# Reading a Binder Interface, One Design at a Time

Target, an SRPBCC domain-containing protein from Acidobacteriota (possibly one domain of it): MEDPVVRSVVVRAPAERVFSAFVEVEEVLHWLADGAVIGARPGGSWGLGWYADPDSDAGYTLRGVFEAFEPPSRLVVSGLTFSAPEGPELGPMRLTVEFDGSEGDGTRVVVTQEGMGEAPPWDEFRAGVGPGWERILSDLKGWLEEGRALPGR

Binder, the 91-residue starting design: GKPLKVVPPGKVSKDANKGKVKPPTKRETNLFRMIYEDANLDDVSLAIVNEDGELVFFEVEVEEDEDGDEYILVYQLIEGEEPELVAAFLR

Backbone model:
């Protein structure tokens, strides 16, 4: 059982560009989320949303506050809370994203998510976090390297 | 309900829609509400993907009516035009 969950990707873009992709609303809507409310500064909000079923007003959210905001190398979102339409609210968690642009023609992005519980309802959520970040980081790479946005953009 | 005192924002946003977009649907404004309901709304940028796949940018203001009730006012940002109030939520 993973905690923390750690996933990484190398993106062929400068660290400043990759950092911006996580904190600018115009960016995150291409590769990460359906809606965003972001105060890109220390203590600012980092809030993301996804539509659920087409016939429902319900949605998924992931929300937190920047505990650290250190462009272009590091951000930490604390108080991180996930909500699903029919599930309990899960949190608080902590998300750390580190950007290492010292490698030749790319930036290594390392995502660390921690603070997940062991008992239900955490067990199904936690099992999906690793695979989820693998897909999300692949989408980041596609967006920044190829301009490939999420479907329907 | 008491009358809401609407004070439009005076700022020009750098993240504005280039042309006319549809007013947000109930589903879209509810997504915003779910994201920001308990958030610190000072100096935030807001955007969604609408049902047509377009990116739509917004600004929020927190206003207080004459009885002290706080409202979140959501304005749609349109390049070259004044922001348009599209939703108001009691906080």

Both the structures and the verdicts here are computed: a model's view of the interface, not a laboratory assay, decides whether each design counts as better or worse.

## The helix face

Suppose L31H and M34R were introduced together into the binder's helix. What would happen to its binding?

Result: It would likely improve, and this design becomes the running best. L31 packs on the target's D34, G49, W50 and Y51. H31 keeps Y51 but turns to S56, A58 and G59, and its side chain hydrogen-bonds to the backbone of A52 and A58. One helical turn along, M34 packs on G59 and T61, while R34 packs on T61 and S83 and its side chain reaches the backbone of A84. A plausible reason is that polar side chains can use the target's exposed backbone here, where greasy ones cannot. The two mutations came together, so neither earns the credit alone.

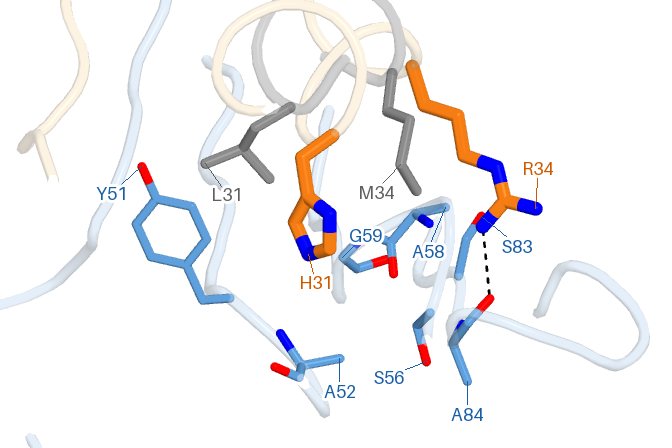
Close-up of L31H and M34R, with the old side chains in gray, the new ones in orange and the target's Y51, A52, S56, A58, G59, S83 and A84 in blue. Only one of the repeated predictions is pictured each time, with dashes for its possible hydrogen bonds; the text follows the consensus of the predictions, so the two can differ.

Would H31W, N40W and V49Y, made together, disrupt binding to the target?

Result: Yes, the model expects binding to be badly disrupted, so the running best stays. W31 leaves the target's Y51, S56, A58 and G59 and packs instead on G35, A36, V37, L48 and G49. The binder's neighboring F32 loses its contacts with D34, G49 and W50. In the loop after the helix, W40 keeps its backbone hydrogen bond to S45. On the binder's first strand, Y49 keeps its backbone bonds to D34 and Y51 but gives up packing on L29. The bulk of tryptophan at 31 may be what displaces the helix's contacts, though the three mutations can't be separated.

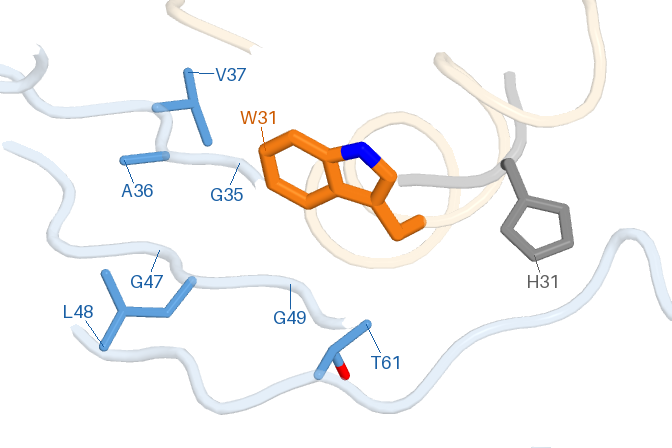
Close-up of H31W, with the target's G35, A36, V37, G47, L48, G49 and T61.

With respect to the target, does the variant carrying I35L, A39V and S45W bind more tightly than the running best?

Result: No; binding is predicted to be weaker, and the running best is unchanged. I35, on the helix, packs on the target's A36, V37, G47, L48 and T61. L35 keeps all of these and adds G35 and G49. V39, in the loop, picks up packing on R63. W45, on the first strand, still packs on V25 and keeps its backbone pairing with I38. On paper nothing is lost, so the contacts don't explain the decline.

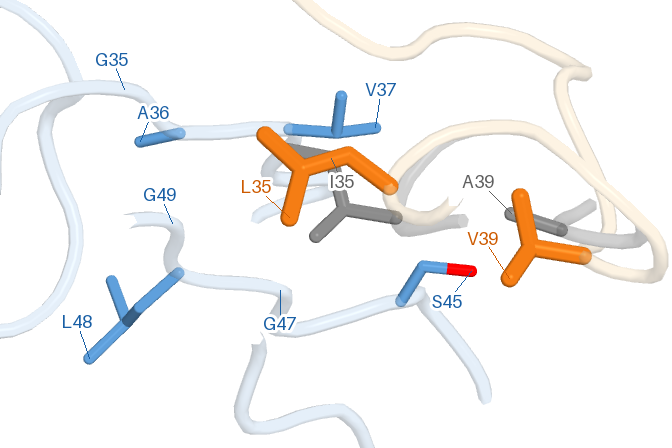
Close-up of I35L and A39V, with the target's G35, A36, V37, S45, G47, L48 and G49.

## The two strands beside the target's helix

Is binding better after N40S, A47L and L55A, or not?

Result: Not. It's much worse by prediction, and the running best holds. On the first strand, A47 pairs backbone to backbone with the target's A36. L47 keeps that pairing and adds packing on V25, E26 and L29. On the second strand, L55 packs on E26 and L29, but A55 has only a faint contact with L29. S40 keeps the loop's backbone bond to S45. The small alanine at 55 gives up packing, and the larger leucine at 47 may crowd a close strand pairing; which matters more is unknown.

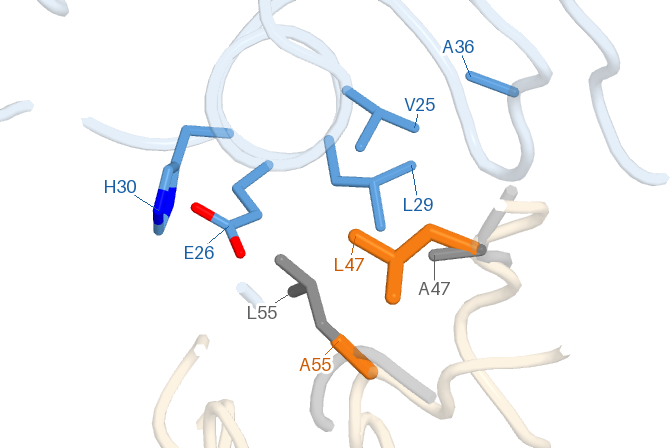
Close-up of A47L and L55A, with the target's V25, E26, L29, H30 and A36.

Is binding lost with R27K and L55E?

Result: Yes, binding is predicted to decline, and the running best remains in place. Near the start of the helix, K27 keeps the side-chain hydrogen bond that R27 makes to the backbone of the target's P54. On the second strand, E55 still packs on L29 but now sits close to E26. Two negative charges near each other repel, which may account for the loss.

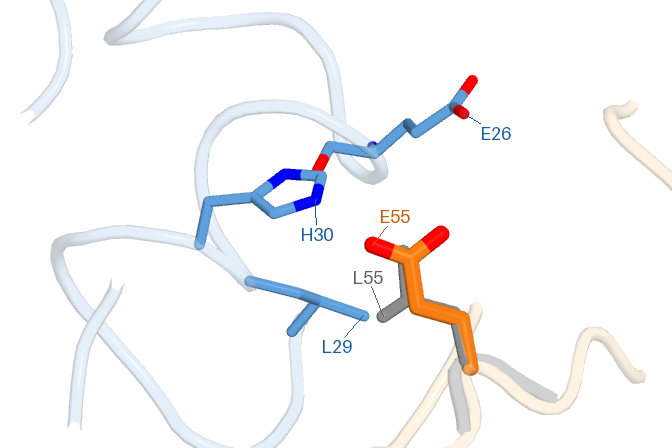
Close-up of L55E, with the target's E26, L29 and H30.

## The helix ends and the loop that follows

Suppose R27K were introduced again, this time with Y36L. What would happen to binding?

Result: It would probably improve, and this design is the new running best. K27 trades its bond to P54 for packing on the target's Y51. At the far end of the helix, Y36 has no lasting contact, whereas L36 packs on V37. Elsewhere, the binder's K26 forms a salt bridge with D57, and H31 swings toward D34, packing there and bonding to its backbone. A greasy leucine suits a greasy valine, which may be part of the gain, but the pair of mutations was not split.

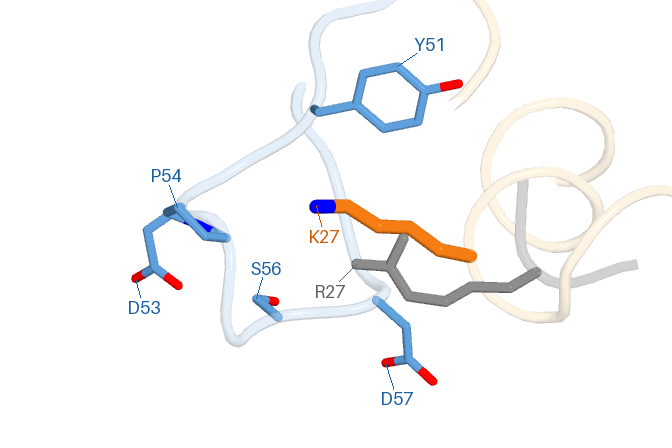
Close-up of R27K, with the target's Y51, D53, P54, S56 and D57.

Would I35N and A47F disrupt binding to the target?

Result: Yes, predicted binding is severely disrupted, and the running best stays. I35 packs on the target's G35, V37 and G49, while A47 packs on V25 and pairs with the backbone of A36. With both mutations in place the model no longer settles on a dependable arrangement, so no new contacts can be read. Asparagine is polar where isoleucine was buried against the target, and phenylalanine is far larger than alanine; either could be to blame.

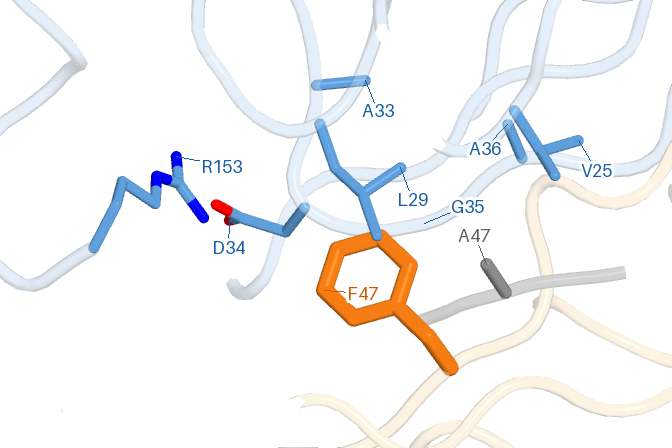
Close-up of A47F, laid onto the earlier design's pose, with the target's V25, L29, A33, D34, G35, A36 and R153.

With respect to the target, does the E28T, E37P variant bind more tightly than the running best?

Result: No; the prediction is weaker binding, and the running best carries on. E28, on the helix, only grazes Y51, and T28 has no lasting contact. E37, just past the helix, makes a backbone hydrogen bond to the target's R63. P37 packs on V37 and S45 instead, and the whole pose shifts. K26 loses its salt bridge with D57, and H31 loses D34. Proline is rigid, so it may reshape this loop and move the helix with it.

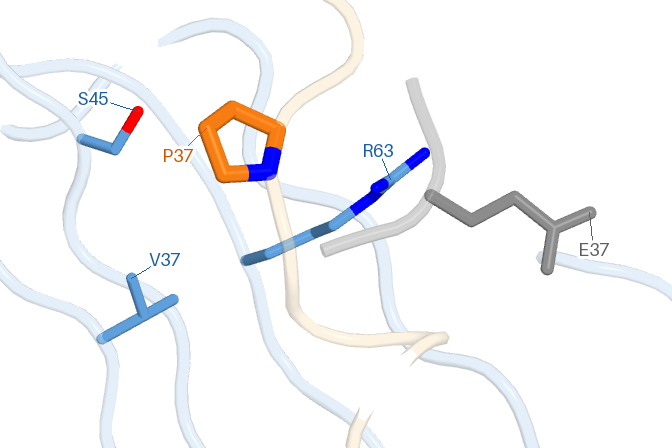
Close-up of E37P, with the target's V37, S45 and R63.

## The second strand, the helix and the edge of the first strand

Is binding better after S13K, F32L and L55E, or not?

Result: Better, yes, by prediction, and this design becomes the running best. The binder's residues 13 and 32 have no lasting target contact before or after. L55 packs on the target's L29 and H30; E55 keeps L29 and gains a side-chain hydrogen bond to H30. R34 also moves, its side chain now bonding to the backbone of D57 and packing on A58. L55E accompanied a decline earlier, so its effect seems to depend on its surroundings; here the polar partner H30 may offset the nearby E26. The credit remains shared.

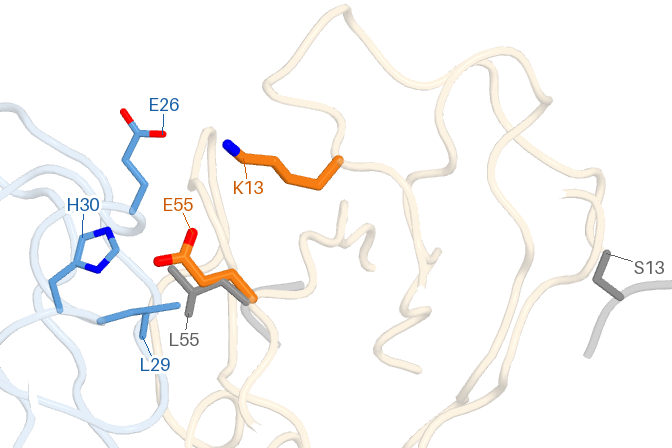
Close-up of L55E and S13K, with the target's E26, L29 and H30.

Is binding lost with H31Y, I48R and E55M?

Result: Yes, binding is expected to decline, and the running best is kept. H31 packs on the target's D34, G49, W50 and Y51 and bonds to the backbone of D34. Y31 keeps that packing, adds G35, and bonds to the backbone of G35, G49 and W50. On the first strand, I48 packs on G35, but R48 makes only glancing contacts. M55 packs on L29 and H30 but loses the hydrogen bond to H30. Losing a polar partner for H30 is one possible reason; the richer contacts of Y31 evidently don't make up for the rest.

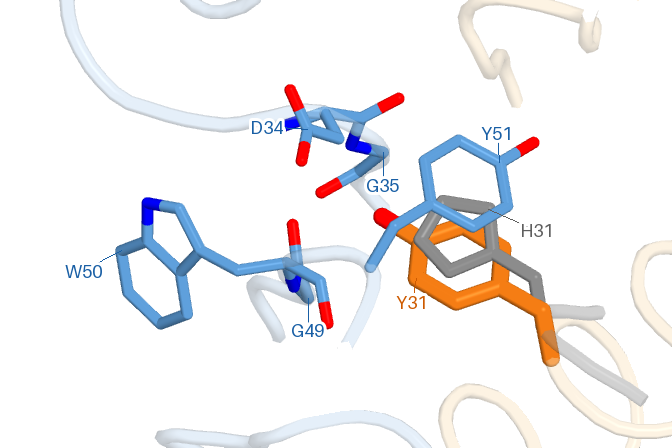
Close-up of H31Y, with the target's D34, G35, G49, W50 and Y51.

Suppose K26L, D42H and V49G were introduced. What would happen to binding?

Result: Probably little change at all, so the running best is not replaced. L26 grazes the target's D57, much as K26 does. H42 keeps the loop's backbone hydrogen bond to R41. V49 packs on L29, D34 and R153; G49 loses that packing but keeps its backbone bonds to D34 and Y51. With no side chain to pack, glycine suggests that the backbone pairing counts for more at this position.

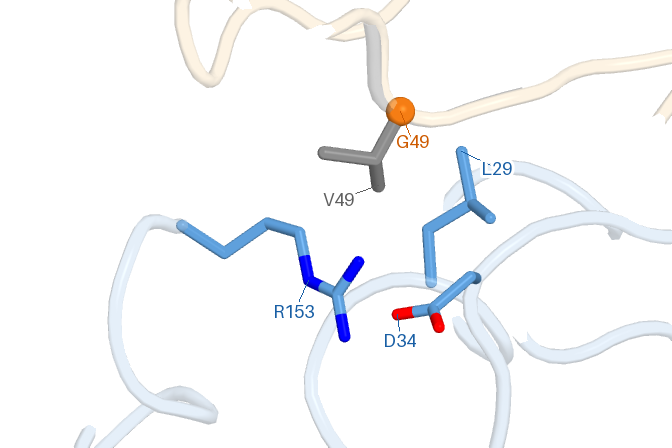
Close-up of V49G, with the target's L29, D34 and R153.

## The helix center and the turn into the first strand

Would H31D and L41Y disrupt binding to the target?

Result: Yes, strongly, according to the model, and the running best stands. H31 packs on the target's D34, G49, W50 and Y51. D31 keeps only Y51 and bonds to the backbone of G59. L41, in the loop, grazes V37, while Y41 has no lasting contact. Aspartate carries a negative charge, a poor match for a site containing D34, which may be why that side of the contact disappears.

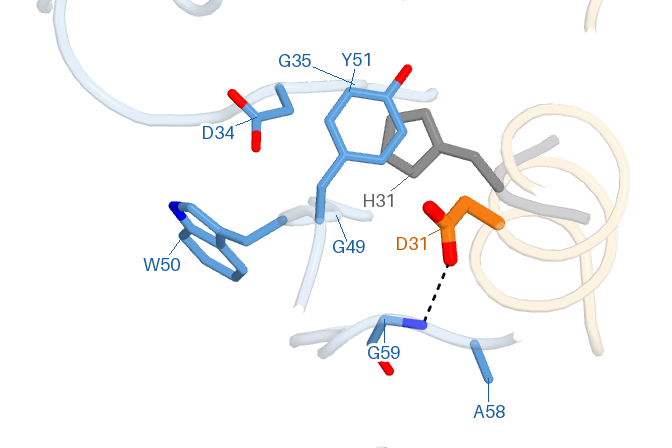
Close-up of H31D, with the target's D34, G35, G49, W50, Y51, A58 and G59.

With respect to the target, does the D43F, S45I variant bind more tightly than the running best?

Result: No; binding is predicted to be far weaker, and the running best is untouched. D43, in the turn, makes a backbone hydrogen bond to the target's R41. S45 packs on V25 and pairs backbone to backbone with I38. The model finds no trustworthy placement for the variant, so its contacts stay unknown. Phenylalanine removes a negative charge near the positive R41, which may contribute.

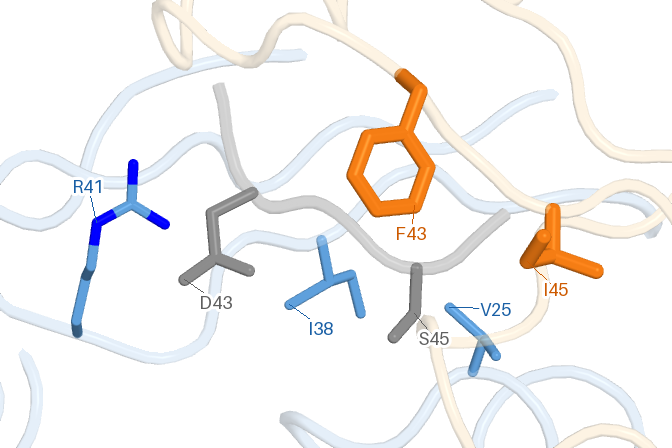
Close-up of S45I and D43F, laid onto the earlier design's pose, with the target's V25, I38 and R41.

## The helix, the second strand and the loop

Is binding better after H31L and E55L, or not?

Result: Not better; the prediction is essentially unchanged, and the running best stays. L31 packs on the same D34, G49, W50 and Y51 as H31 but loses the hydrogen bond to the backbone of D34. L55 packs on the target's E26 and L29 and gives up its bond to H30. Greasy packing at both places may roughly make up for the lost polar contacts.

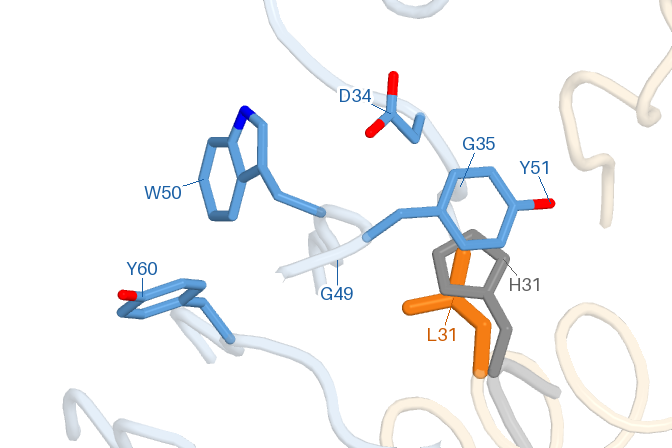
Close-up of H31L, with the target's D34, G35, G49, W50, Y51 and Y60.

Is binding lost with K27R and N40I?

Result: No, it's preserved, with no real change predicted, and the running best is not replaced. K27 packs on the target's Y51 and bonds to the backbone of P54. R27 packs on both and bonds to the backbone of A52, D53 and S56. I40 keeps the backbone bond to S45 and adds packing on V65. Lysine and arginine share a positive charge, which may be why they serve about equally well.

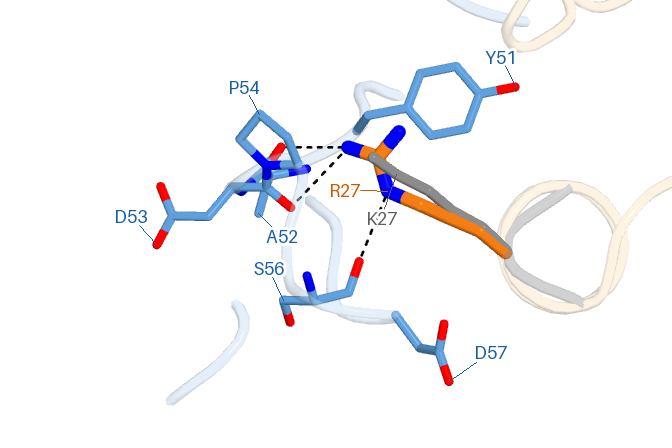
Close-up of K27R, with the target's Y51, A52, D53, P54, S56 and D57.

The best design overall is the one that brought in S13K, F32L and L55E on top of L31H, M34R, R27K and Y36L. It is predicted to bind far better than the starting design.

Final binder: GKPLKVVPPGKVKKDANKGKVKPPTKKETNHLRRILEDANLDDVSLAIVNEDGEEVFFEVEVEEDEDGDEYILVYQLIEGEEPELVAAFLR

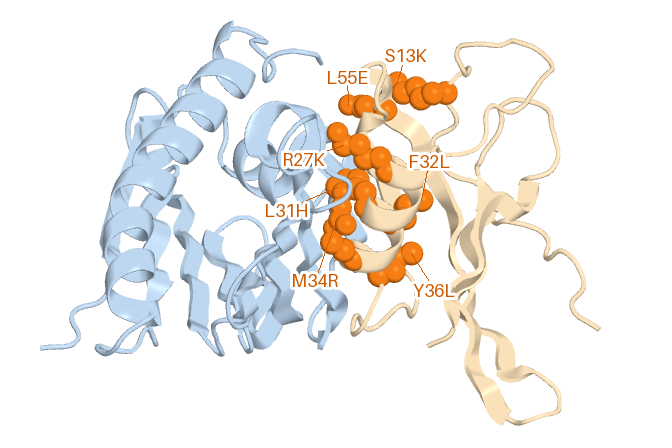
The whole final complex, with the target in pale blue, the binder in pale orange and the side chains that differ from the start as orange spheres.

## What this target wants from a binder

The predictions favor a helix that lies across the target's strands. Position 31 accepts histidine or leucine packed on D34, G49, W50 and Y51; the designs with tryptophan, tyrosine or aspartate there all fared worse, always alongside other mutations. Position 35 looks best as isoleucine, since leucine and asparagine both came with losses. Position 36 favors a greasy leucine against V37, position 27 a positive charge near Y51 and P54, and position 34 an arginine that can reach exposed backbone.

The first strand should keep its backbone pairing with I38, A36 and D34. Small residues, serine at 45 and alanine at 47, are the safer choices, as every larger replacement tried came with a decline. At 49, valine can apparently become glycine at little cost.

Position 55 depends on context: glutamate can bond to H30 but sits near E26, and leucine does about as well. Alanine there, proline at 37 and phenylalanine at 43 are best avoided, though each was tried only in company.